The target is a thioredoxin-like fold domain-containing protein from Campylobacterota: MQDNVCHEMSAGEVLNASHAEYPLHEALIYGSRLDCAKFSKRLSCAIKHLPIRVRFSFEHDPQKAIEQGITKDPTLVLDGEIFLEGLTQAEAITEAFEKLI

The starting binder is a nanobody, numbered sequentially along its chain: QVQLVESGGGLVQAGGSLRLSCAASGYDFDDDAFGWFRQAPGKEREGVAAMTDDGDSPLYADSVKGRFTISRDKGKNTVYLQMDSLKPEDTATYYCAALERRSKGRAKFQWGQGTQVTVSS

Every structure and outcome here is a computed prediction, and none has been tested by experiment.

Problem: In which direction does Asp28→Leu + Arg106→Lys push the starting nanobody's predicted binding?

Solution: Upward, and both changes carry forward. Neither position, in CDR1 and CDR3 respectively, holds a lasting contact before or after, and binder Leu99 loses its packing against target Ile66. The contacts do not explain the gain.

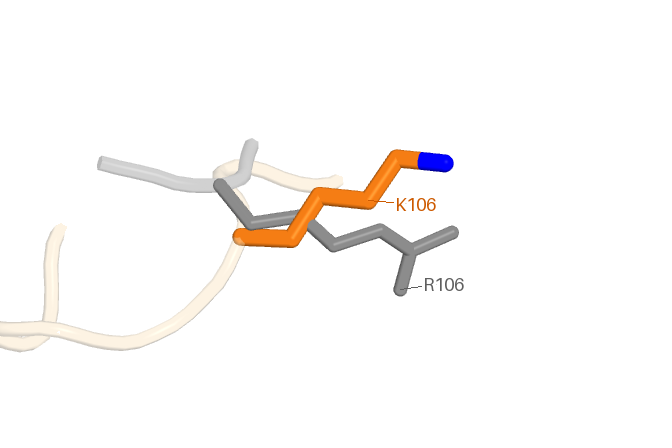
Arg106→Lys, with the old side chain gray and the new one orange; target residues, blue in close-ups, are too distant to appear. In every panel, a dashed line is a polar contact in that particular model; the text goes by what most predictions agree on, which may be fewer bonds.

Problem: Can you determine whether predicted binding rises after Asp56→Asn + Ser57→Glu?

Solution: It falls sharply, and the mutant cannot be placed reliably on the target. Beforehand, in CDR2, Asp56 has no stable partner and Ser57 only grazes target Thr71. A longer, acidic side chain may sit badly near target Asp73, though neither change is tested alone.

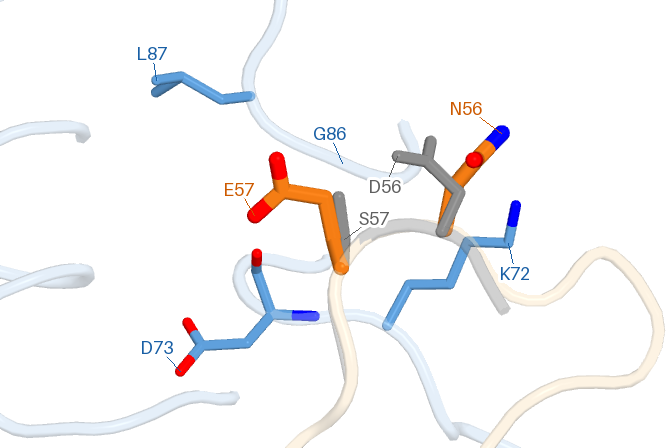
Asp56→Asn + Ser57→Glu overlaid on the earlier pose, near target Lys72 and Asp73.

Problem: Is Ser57→Gly + Leu59→Asp expected to improve binding, or is it a liability?

Solution: It's a severe liability, with no dependable pose predicted. In the best design so far, Leu59 of CDR2 rests against target Ile70 and Thr71. Aspartate plausibly spoils that packing with its charge, while glycine may loosen the loop.

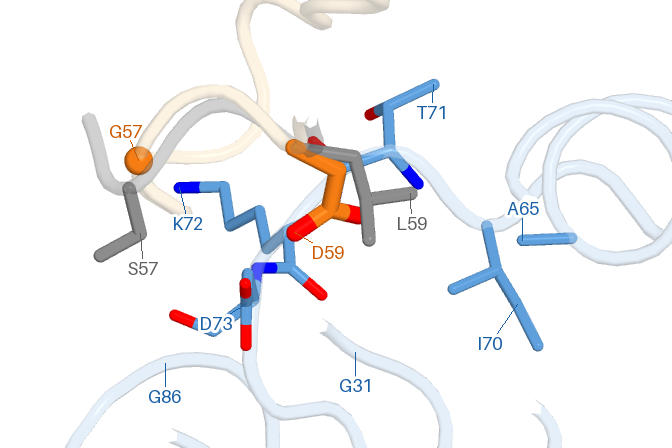
Ser57→Gly + Leu59→Asp overlaid on the earlier pose, near target Ile70, Thr71 and Asp73.

Problem: What does Leu59→Lys + Arg101→Gln do to the binder's computed affinity?

Solution: It lowers it greatly, leaving the docking uncertain. The mutant gives up the same leucine, plus a CDR3 arginine that only brushes target Gly69 and Thr71. Mutants with either charge at position 59 fare badly, which suggests a need for hydrophobic packing.

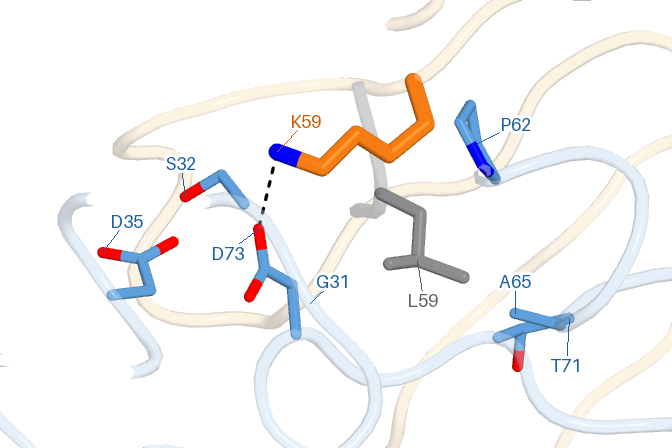
Leu59→Lys, with target Asp35, Thr71 and Asp73.

Problem: If the best design so far acquires Leu59→Trp + Arg101→Glu, which way would modelled binding move?

Solution: Far downward, most likely, and no convincing complex emerges. Tryptophan is hydrophobic but may be too bulky for leucine's place against target Ile70 and Thr71. The charge reversal at binder position 101 could also be responsible.

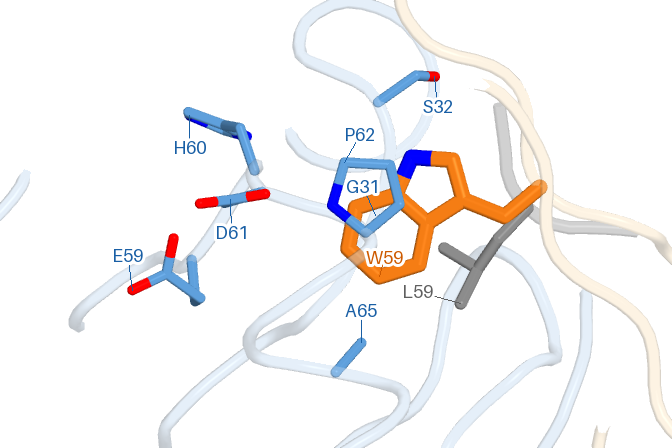
Leu59→Trp, with target His60, Pro62 and Ala65.

Problem: We need a binder at least as good as the best design so far. Does Ala33→Val + Thr52→Arg + Asp54→Pro clear that bar?

Solution: No, it is predicted to fall far short, without a trustworthy pose. Beforehand, binder Ala33 grazes target Thr71, binder Thr52 packs against it, and binder Asp54 forms a salt bridge with target Lys72. Larger side chains may crowd the threonine, and proline cannot keep the bridge.

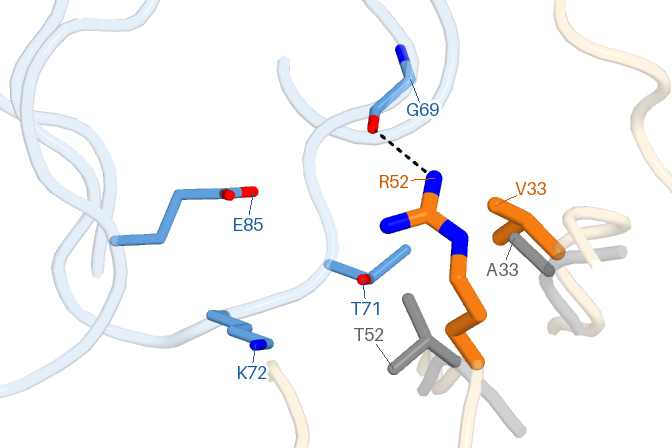
Ala33→Val + Thr52→Arg, with target Gly69, Thr71 and Lys72.

Problem: In which direction does Thr52→Asn + Glu100→Gln + Phe109→Trp push predicted binding?

Solution: Upward, making this the best design so far. Where Phe109 of CDR3 only skims target Ile66 and Glu67, tryptophan hydrogen-bonds to the Ile66 backbone and lies against Gly69 and Thr71. Its larger ring offers an NH donor that phenylalanine lacks. Binder position 52 trades packing against target Thr71 for a backbone hydrogen bond to it and contact with Lys72, while position 100 stays unengaged. Binder Glu46 and Asp56 also reach target Gln63 and Lys72, respectively. The credit belongs to the changes as a group.

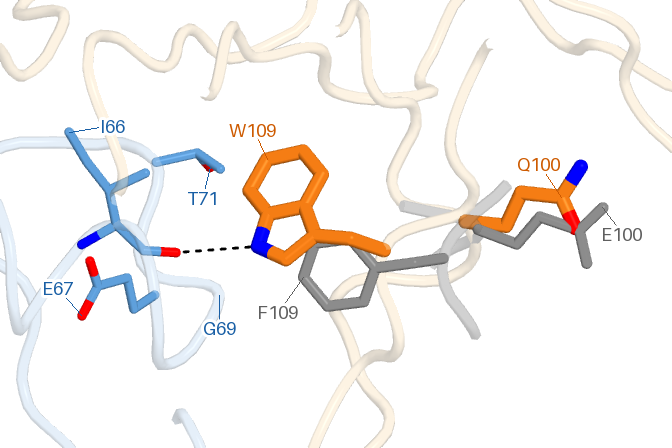
Glu100→Gln + Phe109→Trp, with the old binder overlaid on the new pose, near target Ile66, Gly69 and Thr71.

Problem: Can you determine whether computed binding rises after Leu59→Asp + Leu99→Ile?

Solution: It falls steeply, and the binder's placement becomes unreliable. Binder Leu59 by now lies against target Ile66 and the stretch from Ile70 to Asp73, while binder Leu99 meets target Gly69. Burying an acid near Asp73 seems a likelier cause than the conservative change at 99.

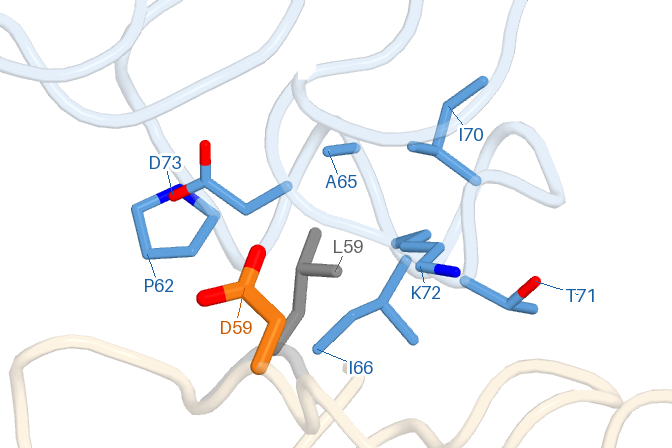
Leu59→Asp overlaid on the earlier pose, near target Ile66, Ile70 and Asp73.

Problem: Does Asp32→Val + Ala33→Gly improve binding, or is it a liability?

Solution: It improves predicted binding, and both CDR1 changes are kept. Position 32 has no lasting contact either way, and glycine merely grazes target Thr71 where alanine packs against it. No new contact explains the gain, although extra room may help.

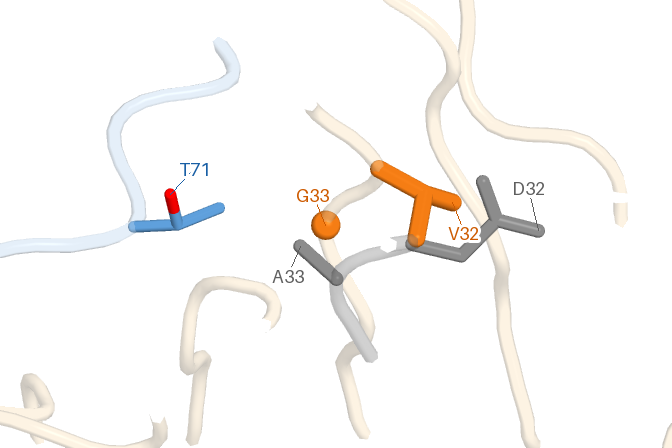
Asp32→Val + Ala33→Gly, with target Thr71.

Problem: What does Ser57→Lys + Ser103→Arg do to modelled affinity?

Solution: It lowers it. Binder Lys57 keeps serine's backbone hydrogen bond and packing with target Asp73 and adds a salt bridge to Asp35. In CDR3, Arg103 newly brushes target Glu81. These contacts leave the loss unexplained, though exposed salt bridges often contribute little.

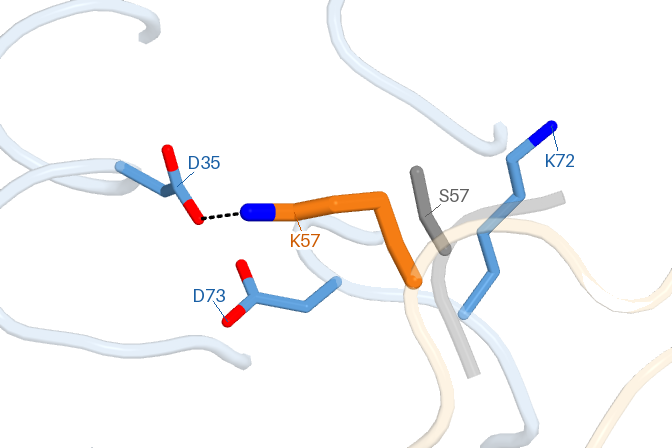
Ser57→Lys, with target Asp35, Lys72 and Asp73.

Problem: Suppose the best design so far acquires Asn52→Trp + Ser103→Lys + Lys104→His. Which way would predicted binding move?

Solution: Sharply downward, most likely, with no credible docking. Beforehand, binder Asn52 bonds backbone to backbone with target Thr71, while in CDR3 Ser103 is free and Lys104 skims target Glu81. Tryptophan may not fit so close to the target loop, echoing the mutant with arginine at 52.

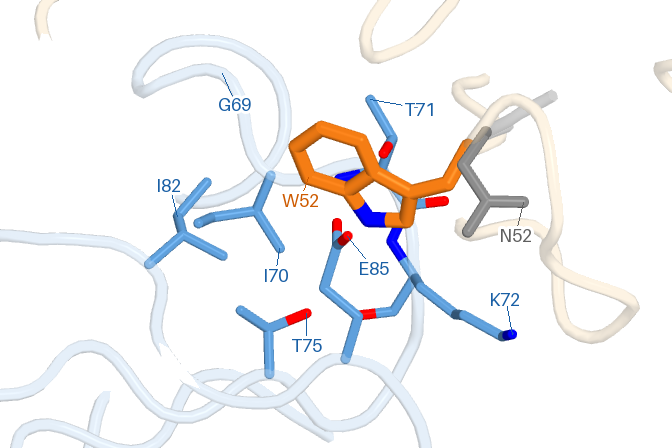
Asn52→Trp overlaid on the earlier pose, near target Ile70, Thr71 and Lys72.

Problem: We need to at least match the best design so far. Does Met51→Pro + Arg101→Glu + Ser103→Ala manage it?

Solution: No, its computed binding falls short. Binder Arg101 by now has a salt bridge to target Glu85, which glutamate loses and may replace with repulsion. Pro51 grazes target Thr71 as methionine does, but its neighbours Ala50 and Asn52 lose their hold on that residue, perhaps because proline distorts CDR2. Binder Phe37 also leaves target Ile66. New CDR3 contacts, including a light one from Ala103 to target Glu81, do not compensate.

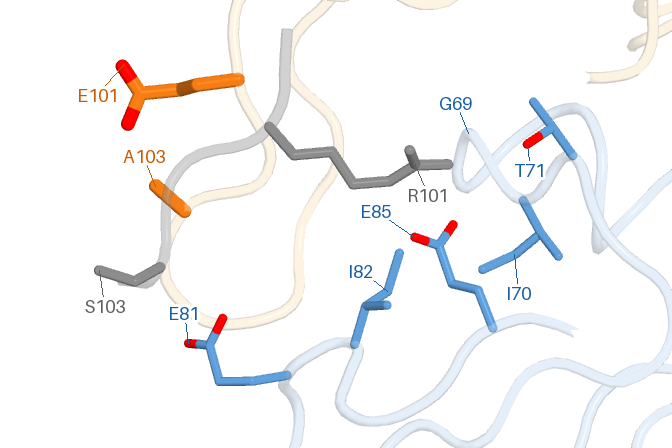
Arg101→Glu + Ser103→Ala, with target Glu81, Ile82 and Glu85.

Problem: In which direction does Gly33→Pro + Leu99→Val + Lys104→Asn push expected binding?

Solution: Downward. Proline presses more closely against target Thr71, while the shorter valine loses target Gly69 and only brushes Thr71. Binder position 104 still skims target Glu81, and binder Asp56 loses its packing and salt bridge with target Lys72. Crowding at 33 or lost reach at 99 could account for the decline.

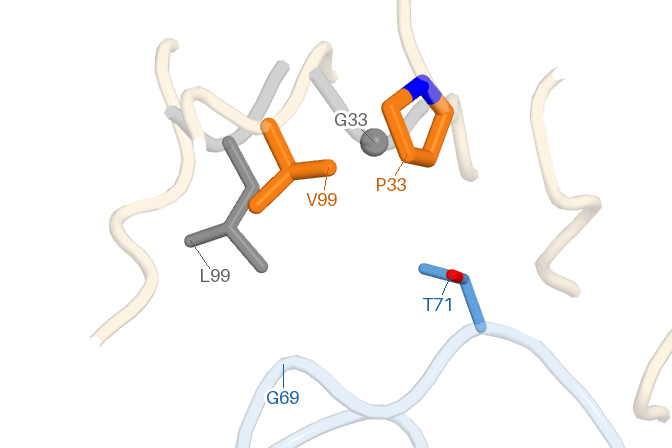
Gly33→Pro + Leu99→Val, with target Gly69 and Thr71.

Problem: Can you determine whether modelled binding rises after Gly33→Asn + Ser57→Ala?

Solution: It falls. Binder Asn33 gains a hydrogen bond and packing with target Thr71, but binder Asn52 loses its backbone bond there. Ala57 gives up serine's hold on target Asp73, and binder Asp56 parts from target Lys72. Alanine can make the same backbone bonds as serine, so these losses suggest a shift of CDR2.

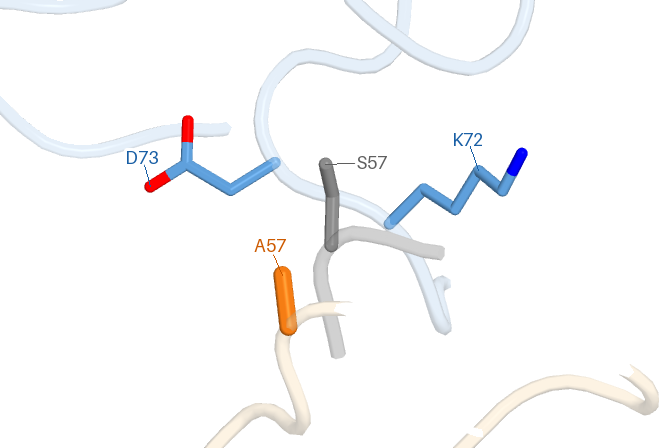
Ser57→Ala, with target Lys72 and Asp73.

Problem: Does Leu99→Ile + Arg101→Leu improve binding, or is it a liability?

Solution: Neither; it is predicted to be about neutral and is not kept. Isoleucine preserves the contact with target Gly69. Binder position 101 exchanges its salt bridge to target Glu85 for packing against Thr71, so that bridge appears replaceable.

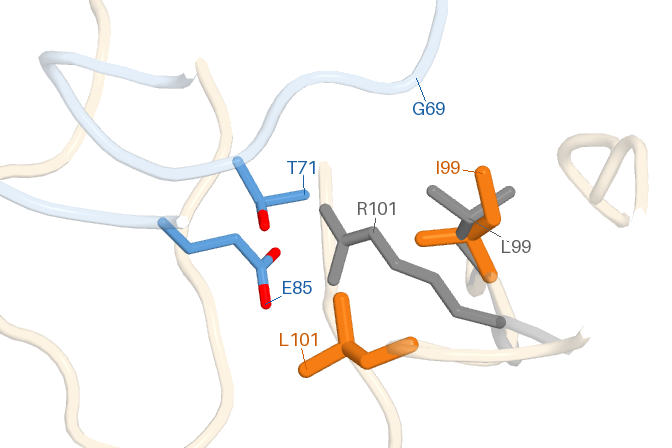
Leu99→Ile + Arg101→Leu, with the old binder overlaid on the new pose, near target Gly69, Thr71 and Glu85.

Problem: What does Asp31→Val + Phe34→Tyr + Arg102→Ile do to predicted affinity?

Solution: It raises it, and the changes are kept. Asp31 of CDR1 sits near target Glu85, so valine may relieve a repulsion, though none of the new side chains holds a steady contact. Elsewhere, binder Gly105 gains a backbone hydrogen bond with target Ile82 and binder Ala61 meets target Gln63, while CDR2 sheds some contacts with target Thr71 and Lys72. The benefit may be indirect and cannot be assigned to one change.

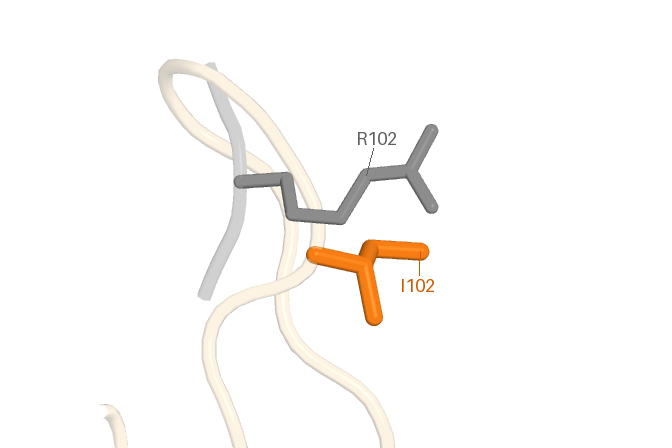
Arg102→Ile, with no target residue near enough to draw.

This mutant is the best overall, predicted to bind far better than the start and with a confidently modelled interface: QVQLVESGGGLVQAGGSLRLSCAASGYLFDVVGYGWFRQAPGKEREGVAAMNDDGDSPLYADSVKGRFTISRDKGKNTVYLQMDSLKPEDTATYYCAALQRISKGKAKWQWGQGTQVTVSS

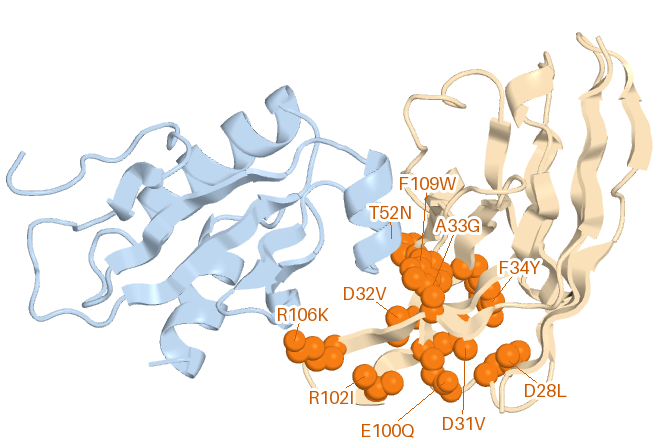
The final complex, with the target pale blue, the binder pale orange and side chains that differ from the start as orange spheres.

What, then, does this target want? The predictions favor hydrophobic cover over its helical Ile66 and the loop from Gly69 to Lys72. On the binder, that means Phe37, Ala50, leucine at 59, leucine or isoleucine at 99, and a tryptophan at 109 that both packs and donates a hydrogen bond. Around these, binder Asn52 meets target Lys72, while binder Gly105 and Lys106 bond to the target backbone at Ile82 and Gly80.

The predictions also favor glycine at binder position 33, serine at 57 and no acid at 31 or 101, near target Glu85. They disfavor charge or great bulk at 59, large side chains at 52 and proline in CDR2. Because the changes always come in groups, each of these preferences remains an inference.